# Fitting a nanobody loop to a fungal thioredoxin-like protein

A lysine on a helix was the most distinctive residue of this site on a fungal thioredoxin-like protein. Its side chain offered both a hydrocarbon stem to pack against and a charged tip to pair with. Nearby lay a leucine and an isoleucine, bordered by serines, an aspartate, a histidine and a second lysine.

Target sequence: MAAVKQIVDKAISENAIAVFSKSYCPYCKAAKETLAAFTKDFYVIELDQESNGADIQNYLGEKTQQRTVPNIFIKGKHIGGNSDLSSLKSSGKLKSLIEA

Starting nanobody: QVQLQESGGGLVQAGGSLRLSCAASGRTIRNYNMGWYRQAPGKEREFVATISSGGSTYYADSVKGRFTISRDNAKNTVYLQMNSLKPEDTAVYYCAATDPLLSLPLLRIPELMDYWGQGTQVTVSS

Predicted structure:
């Protein structure tokens, strides 16, 4: 818990965009493609490729009340999953949030 | 286009209640997601409660069970009923509106709201 808390909080605080992902997940791929249209500079951690990936996912569930991937943060704010990112894009607010 | 004006703030003792109102003009609120946010001195503006155009509600953990957001589309007004008030609830309270395309949890992010009121001060004395 303590070590994974530090990993997660640092990823969120040190990066404008952080995506907690699984490499085989089609929604994770869709989210990364959506973000790539606006910036090349977003941090991704593939939880299925990390030895502590399950612990990270459990901590994210406790922190955000979202246990699913993708789990997306922009400018330190919890956005949610792919559907939430899509709503942010459709409303026209995604670009301004990234670039602000 | 949408103008928002809060009212109902004031000084109240801990354990007391207040009802805030947010009167909208320029456009009907029927098609807007509405929310209440607050800002204490030296702190960032924080989410309190939201209500979607369809009436679904979402609350910050710190106010669940004590605060109730509601809307009256006929009066073009949103309300925040605040019960069991604590000194920690002291802040300027702001009403805000945005279009209904955003998922309700995203309204926790004040930067995504389009229209803001001028705020009303709520002070809870111990």
């Amino acid at each position: 818990m303590a070590a994974v808390k530090q990993i997660v909080d640092k990823a969120i605080s040190e990066n404008a965009i952080a995506v907690f992902s699984k490499s085989y997940c089609p929604y994770c791929k869709a989210a990364k493609e959506t973000l790539a249209a606006f910036t090349k500079d977003f941090y991704v951690i593939e939880l299925d490729q990390e030895s502590n990936g399950a612990d990270i996912q459990n901590y994210l569930g406790e922190k955000t009340q979202q246990r699913t991937v993708p789990n997306i943060f922009i400018k330190g704010k919890h956005i949610g999953g792919n559907s939430d990112l899509s709503s942010l894009k459709s409303s026209g607010k995604l670009k301004s949030l990234i670039e602000a | 286009q949408v103008q928002l004006q809060e009212s109902g703030g004031g000084l109240v003792q801990a354990g007391g209640s207040l009802r805030l109102s947010c009167a909208a003009s320029g456009r009907t609120i029927r098609n807007y997601n509405m929310g209440w946010y607050r800002q204490a001195p030296g702190k960032e503006r924080e989410f309190v409660a939201t209500i979607s155009s369809g009436g679904s509600t979402y609350y910050a953990d710190s106010v669940k069970g004590r605060f109730t957001i509601s809307r009256d589309n006929a009066k073009n007004t949103v309300y925040l009923q605040m019960n069991s008030l604590k000194p920690e609830d002291t802040a300027v309270y702001y009403c805000a509106a945005t279009d209904p395309l955003l998922s309700l949890p995203l309204l926790r992010i004040p930067e995504l709201m389009d229209y803001w009121g001028q705020g009303t001060q709520v002070t809870v004395s111990s």

All structures and binding outcomes described here were computed, and none was measured. Numbering runs sequentially along each chain and follows no antibody scheme. Edits always refer to the binder, and every residue named from Gln65 to Leu97 belongs to the target.

The nanobody engaged that helical lysine, Lys93, and its surroundings through CDR3, the third hypervariable loop. Edits lay in this loop unless noted. Each round was compared with the reference, the best design so far, and its edits were dropped unless described as kept.

## 1. D99S/L101M/L112N

Binder Asp99 grazed target Ser91 and Lys93, and Leu101 rested on Ser91. Leu112 lay against Leu88 and Lys93, with a backbone hydrogen bond to the lysine. With these edits, predicted binding weakened sharply. The binder could not be placed reliably, perhaps because polar asparagine made a poor cover for Leu88.

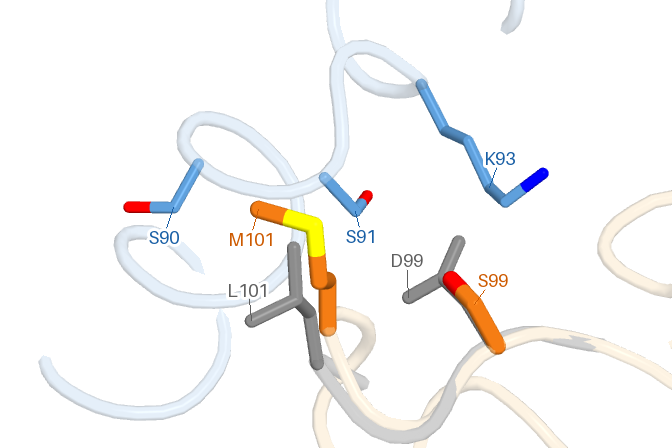
L101M/D99S laid onto the reference pose, with old side chains gray, new ones orange, and target Ser90, Ser91 and Lys93 blue. Here and below, any dashes link polar atoms that lie close in one sampled model; the text goes by what most predictions agree on, which may be fewer bonds.

## 2. S53W/L106P/I109W

Binder Ser53, in CDR2, had no lasting contact, while Leu106 covered target Ile79 and Leu88, and Ile109 leaned on Lys77. The edits were expected to weaken binding greatly. No dependable pose emerged. Proline may have bent the loop while uncovering the hydrophobic patch, though either tryptophan could have contributed.

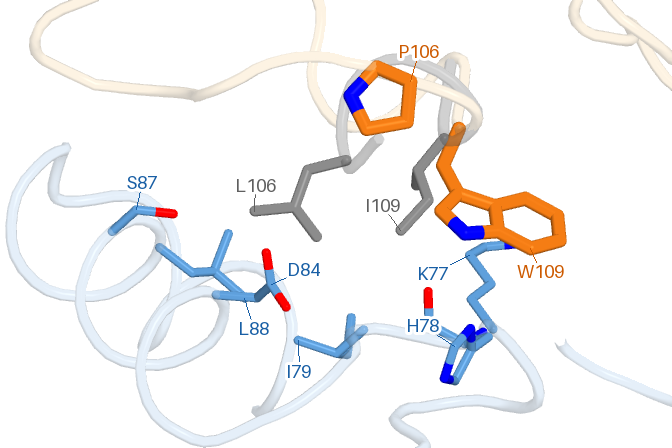
L106P/I109W on the reference pose, near target Lys77, Ile79 and Leu88.

## 3. L101D/I109L

Binder Leu101 sat against target Ser91, and Ile109 against Lys77. Carrying these edits, the nanobody was predicted to bind about as well as the reference. Leu109 preserved the Lys77 packing, Asp101 only brushed Ser87 and Ser90, and Leu112 lost its backbone bond to Lys93. Leucine apparently stood in for its isomer at 109, and the packing at 101 seemed dispensable.

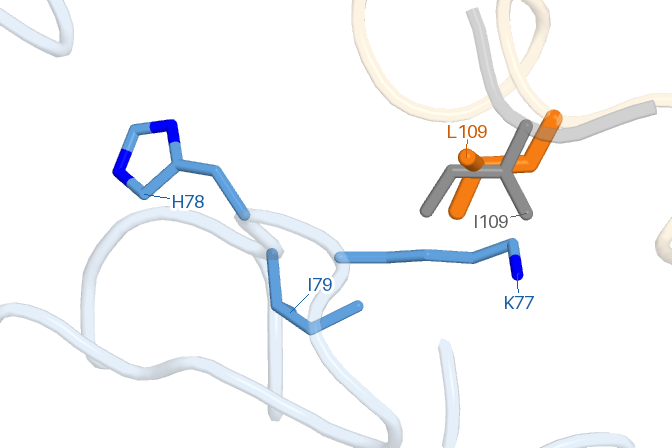
I109L beside target Lys77, His78 and Ile79.

## 4. E111N/D114R

Binder Glu111 and Asp114 formed salt bridges with target Lys77 and Lys93, respectively. Once both were replaced, modelled recognition deteriorated severely, leaving no trustworthy pose. Charge was the likely cause, since both lysines lost an acidic partner and one was offered a positive arginine instead.

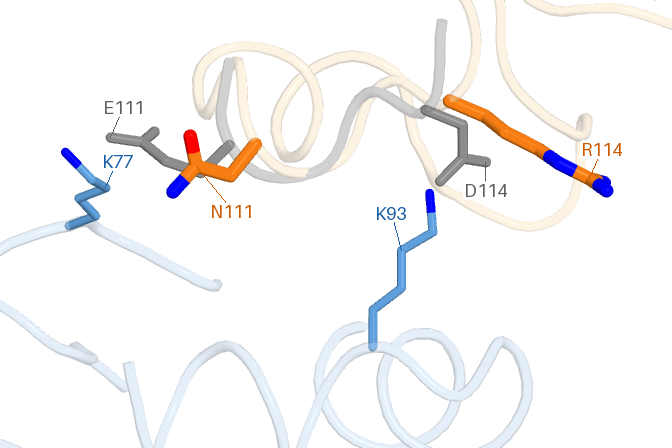
E111N/D114R with target Lys77 and Lys93.

## 5. L101D/I109Y/L112D

Binder Leu101 touched target Ser91, Ile109 touched Lys77, and Leu112 spanned Leu88 and Lys93. With these edits, computed binding fell steeply, and the pose became uncertain. Because L101D had been tolerated in round 3, suspicion fell on the bulky tyrosine or on the charge placed beside nonpolar Leu88.

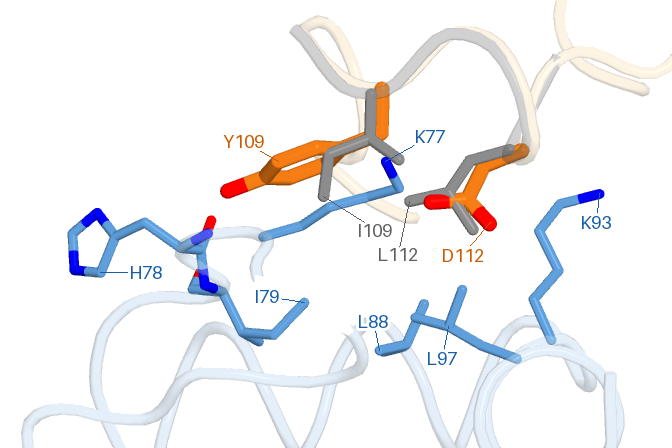
I109Y/L112D on the reference pose, near target Lys77, Leu88 and Lys93.

## 6. D99N/L102W

Binder Asp99 skimmed target Ser91 and Lys93, while Leu102 nestled among those two and Leu88. This pair was expected to weaken binding substantially. No convincing complex formed, possibly because tryptophan's double ring was too large for the space that leucine had filled.

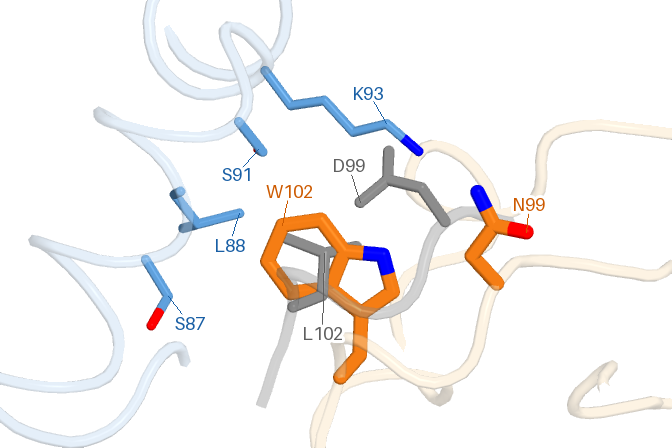
L102W/D99N near target Leu88, Ser91 and Lys93.

## 7. L101G/S103T

Binder Leu101 rested on target Ser91. Ser103 hydrogen-bonded to Asp84 and, through its backbone, to Ser87. Carrying L101G/S103T, the nanobody was predicted to bind more strongly than the reference, and both edits were kept.

Thr103 retained both bonds and added packing against Asp84, while Gly101 only grazed Ser87. Threonine keeps serine's hydroxyl and adds a methyl group, which plausibly tightened the fit. Glycine may also have eased the loop's turn, so neither edit could take sole credit.

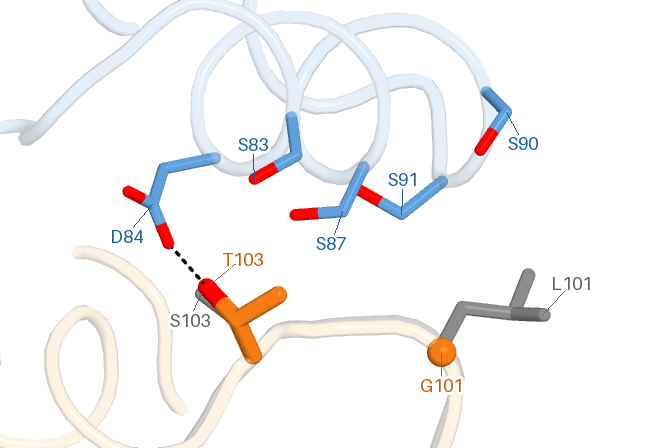
S103T/L101G beside target Asp84, Ser87 and Ser91.

## 8. G101E/L102K/L112G

Binder Gly101 scarcely reached target Ser87, whereas Leu102 and Leu112 both pressed on Leu88 and Lys93. Once these edits were made, predicted recognition deteriorated badly, with no reliable placement. Leu88 probably lost much of its nonpolar cover, and the new lysine may have repelled Lys93.

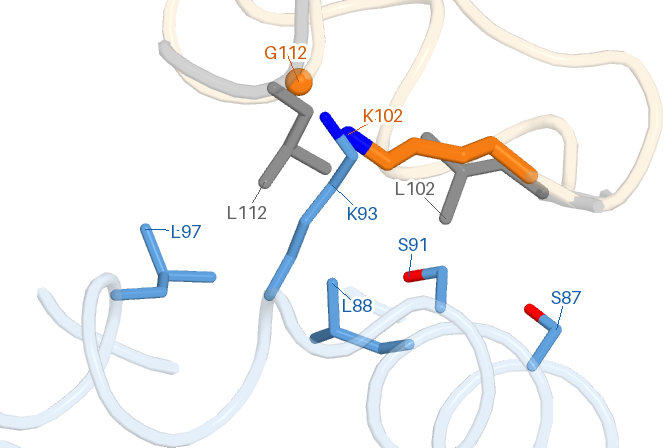
L102K/L112G on the reference pose, near target Leu88 and Lys93.

## 9. L106V/I109P/L112R

Binder Leu106 now contacted target Ile79, Asp84 and Leu88. Ile109 met Lys77, and Leu112 met Leu88 and Lys93. With these edits, modelled binding weakened greatly, and the pose was unresolved. Valine's shorter reach, proline's constrained backbone and arginine's charge near Lys93 were all plausible causes.

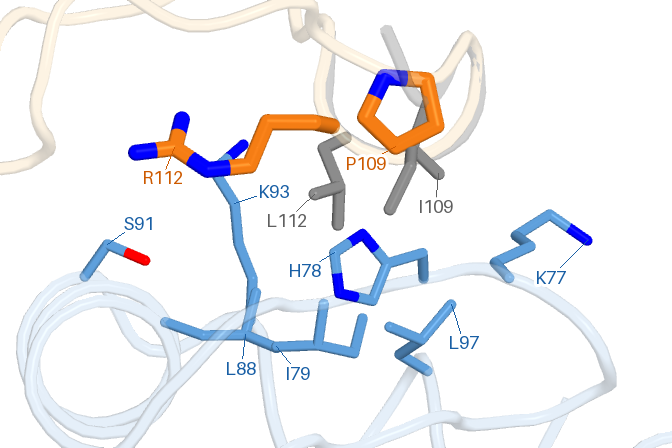
L112R/I109P on the reference pose, near target Lys77, Leu88 and Lys93.

## 10. T103R/R108K/E111V

Binder Thr103 bonded to target Asp84 and Ser87, Arg108 bonded to the His78 backbone, and Glu111 paired with Lys77. The edits were expected to weaken binding by a wide margin.

Arg103 formed a salt bridge with Asp84, Thr98 gained a hydrogen bond to Lys93, and Leu102 traded Lys93 for Ser87. However, Lys108 held no stable contact and Val111 only brushed Leu97. Releasing the target's strand at Lys77 and His78 probably outweighed the gains.

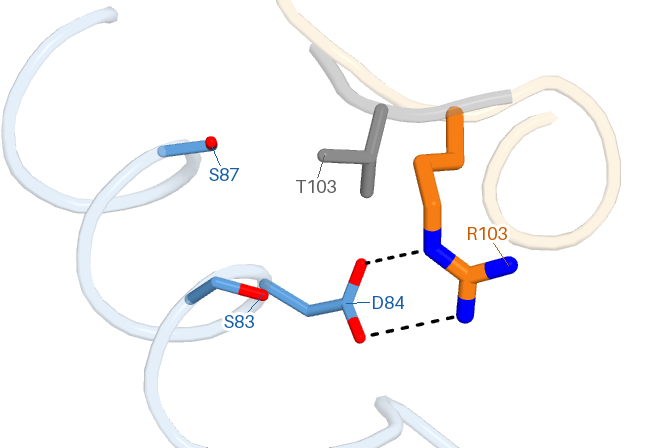
T103R with target Ser83, Asp84 and Ser87.

## 11. T103E/L112K

Binder Thr103 engaged target Asp84 and Ser87, and Leu112 lay across Leu88 and Lys93. Carrying these edits, the nanobody was predicted to be a far weaker binder. It found no settled pose, plausibly because each edit brought like charges together: glutamate beside Asp84 and lysine beside Lys93.

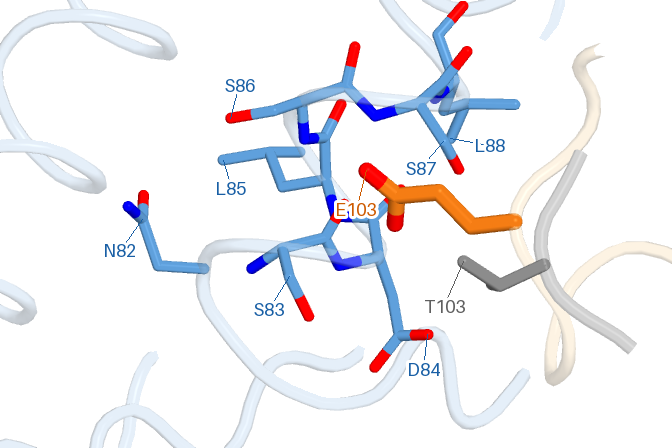
T103E on the reference pose, near target Asp84 and Ser87.

## 12. P100D/P105R

Binder Pro100 had no persistent contact, and Pro105 only skimmed target Asp84. Once both were replaced, predicted recognition improved, and the pair was kept.

Asp100 lay against Ser91 and formed a salt bridge with Lys93. Arg105 stretched over His78, Gly80 and Asp84, pairing with the aspartate. Thr98 gained a hydrogen bond to Lys93 and Glu111 added packing on Lys77, although Leu102 left Lys93. Two nearly idle positions now complemented the target's charges, but freeing the backbone from proline may also have helped.

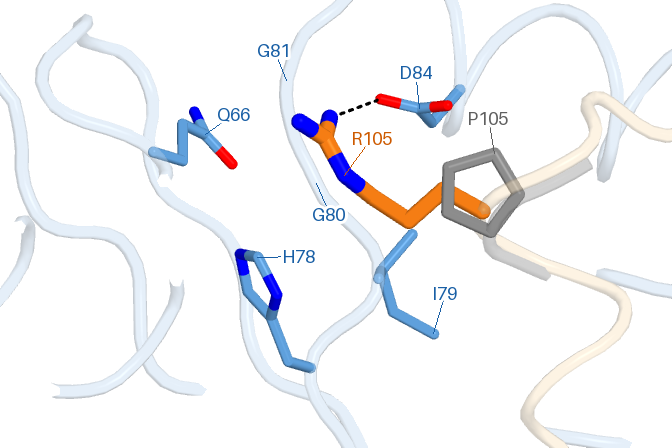
P105R beside target His78, Gly80 and Asp84.

## 13. D100R/L102Y

Binder Asp100 touched target Ser91 and paired with Lys93, while Leu102 rested on Leu88. With these edits, computed binding dropped sharply, and no credible pose remained. Reversing the charge beside Lys93 probably hurt, and tyrosine, like tryptophan earlier, may have crowded position 102.

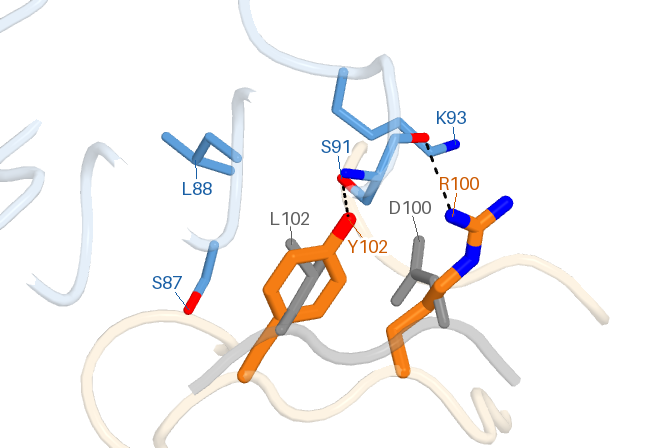
L102Y/D100R near target Leu88, Ser91 and Lys93.

## 14. D100Q/T103H

Binder Asp100 bridged to target Lys93, and Thr103 both bonded to and pressed against Asp84. These edits were expected to weaken binding greatly.

Gln100 touched Ser91 and Lys93 without a salt bridge, and His103 kept the hydrogen bond without the packing. Thr98 lost its bond to Lys93 and Arg105 left His78 and Gly80, although Leu102 gained Ser87 and Lys93. Polar contact alone seemed a poor substitute for matched charge and compact shape.

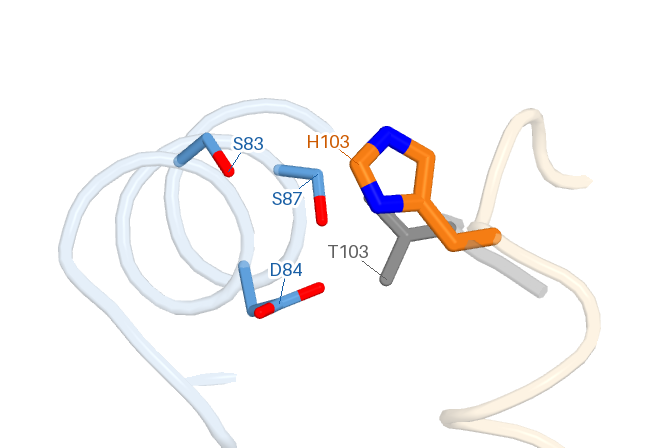
T103H with target Ser83, Asp84 and Ser87.

## 15. Y58N/T103G/R108K

Binder Tyr58, in CDR2, grazed target Gln65. Thr103 held Asp84, and Arg108 hydrogen-bonded to both the backbone and side chain of His78. Carrying these edits, the nanobody was predicted to bind more weakly than the reference.

Gly103 made only a backbone bond to Ser87, and neither Asn58 nor Lys108 held a contact. Asp100 lost Ser91 and Lys93, and Leu106 lost Asp84. Lysine again failed to reproduce the bonding at 108, perhaps because it lacks arginine's broad, flat group of hydrogen-bond donors.

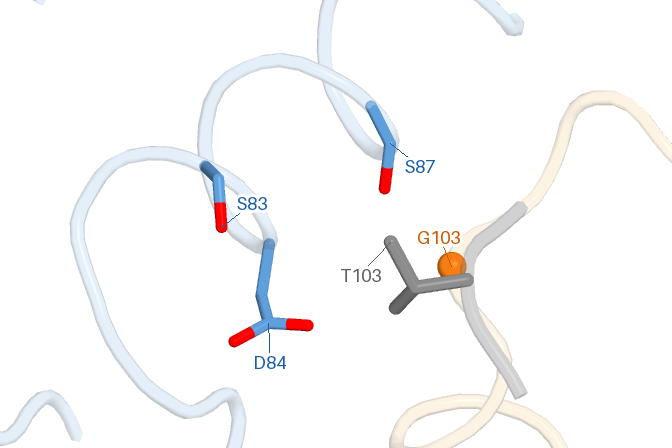
T103G with target Ser83, Asp84 and Ser87.

## 16. S56G/Y58L/R105L

In the binder's CDR2, Ser56 had no regular contact and Tyr58 brushed target Gln65. Arg105 covered His78, Gly80 and Asp84, forming a salt bridge with the last. Once these edits were made, modelled recognition improved, and all three were kept.

Leu105 packed only against Asp84, neither CDR2 position held the target, and Glu111 lost its packing on Lys77 while keeping the salt bridge. The contacts did not explain the gain, but the bridge from 105 was evidently not essential.

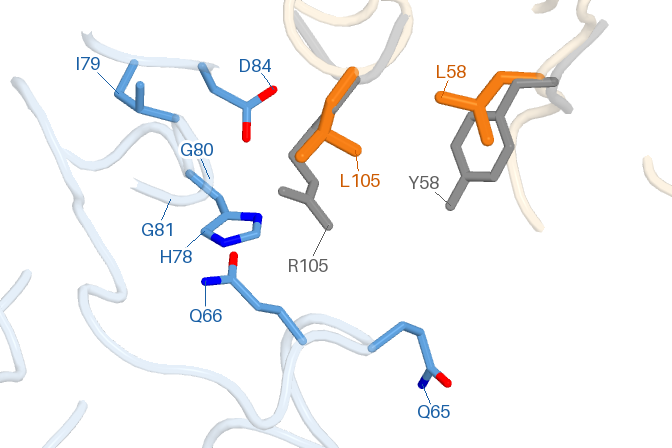
R105L/Y58L with target Gln65, His78, Gly80 and Asp84.

## 17. T103D/L105N/I109N

Binder Thr103 and Leu105 both met target Asp84, and Ile109 leaned on Lys77. With these edits, predicted binding weakened severely, and the binder's position became unclear. Asp103 probably repelled Asp84, while the asparagines offered less nonpolar surface for packing.

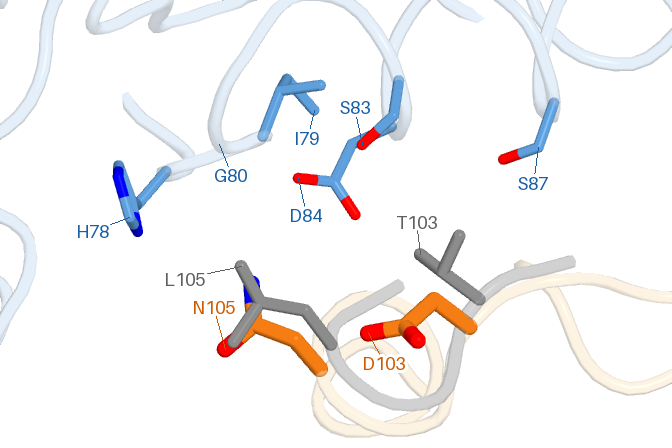
T103D/L105N near target His78, Asp84 and Ser87.

## 18. L105E/L106E/E111Y

Binder Leu105 touched target Asp84, Leu106 covered Ile79, Asp84 and Leu88, and Glu111 paired with Lys77. The edits were expected to cause a large loss of binding. No pose could be trusted. Acids crowded around Asp84 and the hydrophobic patch were a likely cause, as was the removal of Lys77's charged partner.

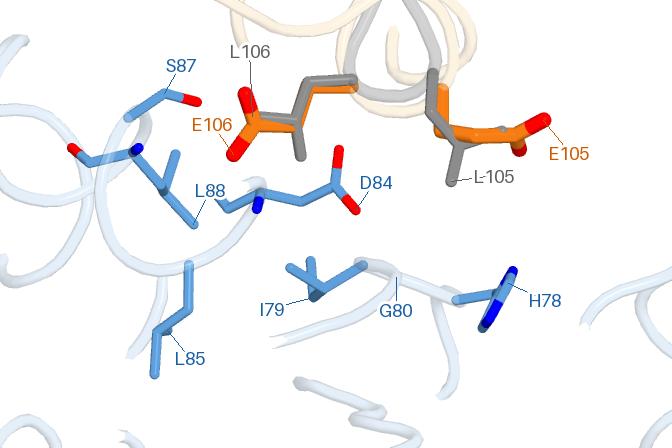
L106E/L105E on the reference pose, near target Ile79, Asp84 and Leu88.

## 19. L105T/L106F

Binder Leu105 rested on target Asp84, and Leu106 on Ile79, Asp84 and Leu88. Carrying L105T/L106F, the nanobody was predicted to bind far more weakly.

Phe106 kept the same partners, but Thr105 had no lasting contact. Thr103 lost its hold on Asp84, and Arg108 its bond to the His78 backbone, although Asp100 added packing on Lys93 and Leu102 on Ser91. The larger ring may have displaced neighbouring parts of the loop, but its effect was not separated from that of L105T.

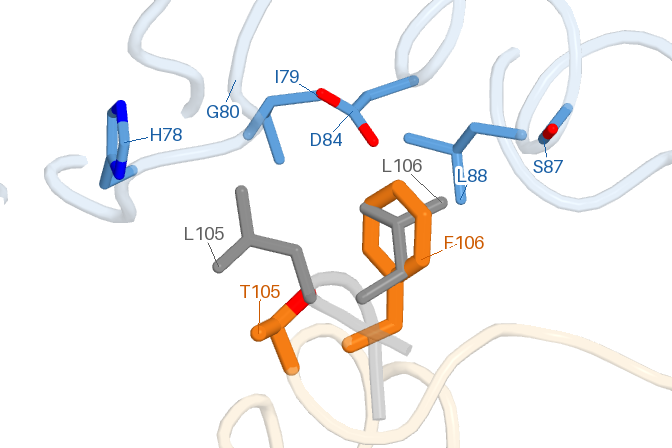
L106F/L105T beside target Ile79, Asp84 and Leu88.

## The resulting design and the target's preferences

The best design came from round 16 and carried S56G/Y58L/P100D/L101G/S103T/P105L relative to the start. It was predicted to bind far better than the starting nanobody, with a confidently modelled interface.

Final sequence: QVQLQESGGGLVQAGGSLRLSCAASGRTIRNYNMGWYRQAPGKEREFVATISSGGGTLYADSVKGRFTISRDNAKNTVYLQMNSLKPEDTAVYYCAATDDGLTLLLLRIPELMDYWGQGTQVTVSS

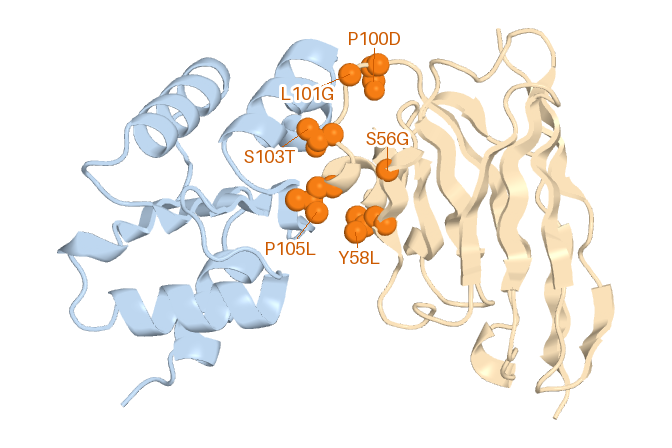
The final complex, with the target pale blue, the binder pale orange and side chains that differ from the start as orange spheres.

Because every round combined edits, preferences at single positions remained inferences. The predictions favored a CDR3 with leucines at 102, 106 and 112 covering target Leu88, with Leu106 also reaching Ile79, and isoleucine or leucine at 109 against Lys77. Around this core, they favored acids at 100 and 114 for Lys93, supported by Thr98, and an acid at 111 for Lys77. Arginine at 108 suited His78, while a compact hydroxyl-bearing threonine at 103 and a leucine at 105 suited Asp84. Position 101 needed no side chain.

The predictions disfavored designs with aromatic, charged, polar or proline residues in that aliphatic core, bulky residues at 103, or lysine at 108. They also went against designs that removed the acidic partners of the target's lysines, placed acids beside Asp84, or brought positive charge up to Lys93.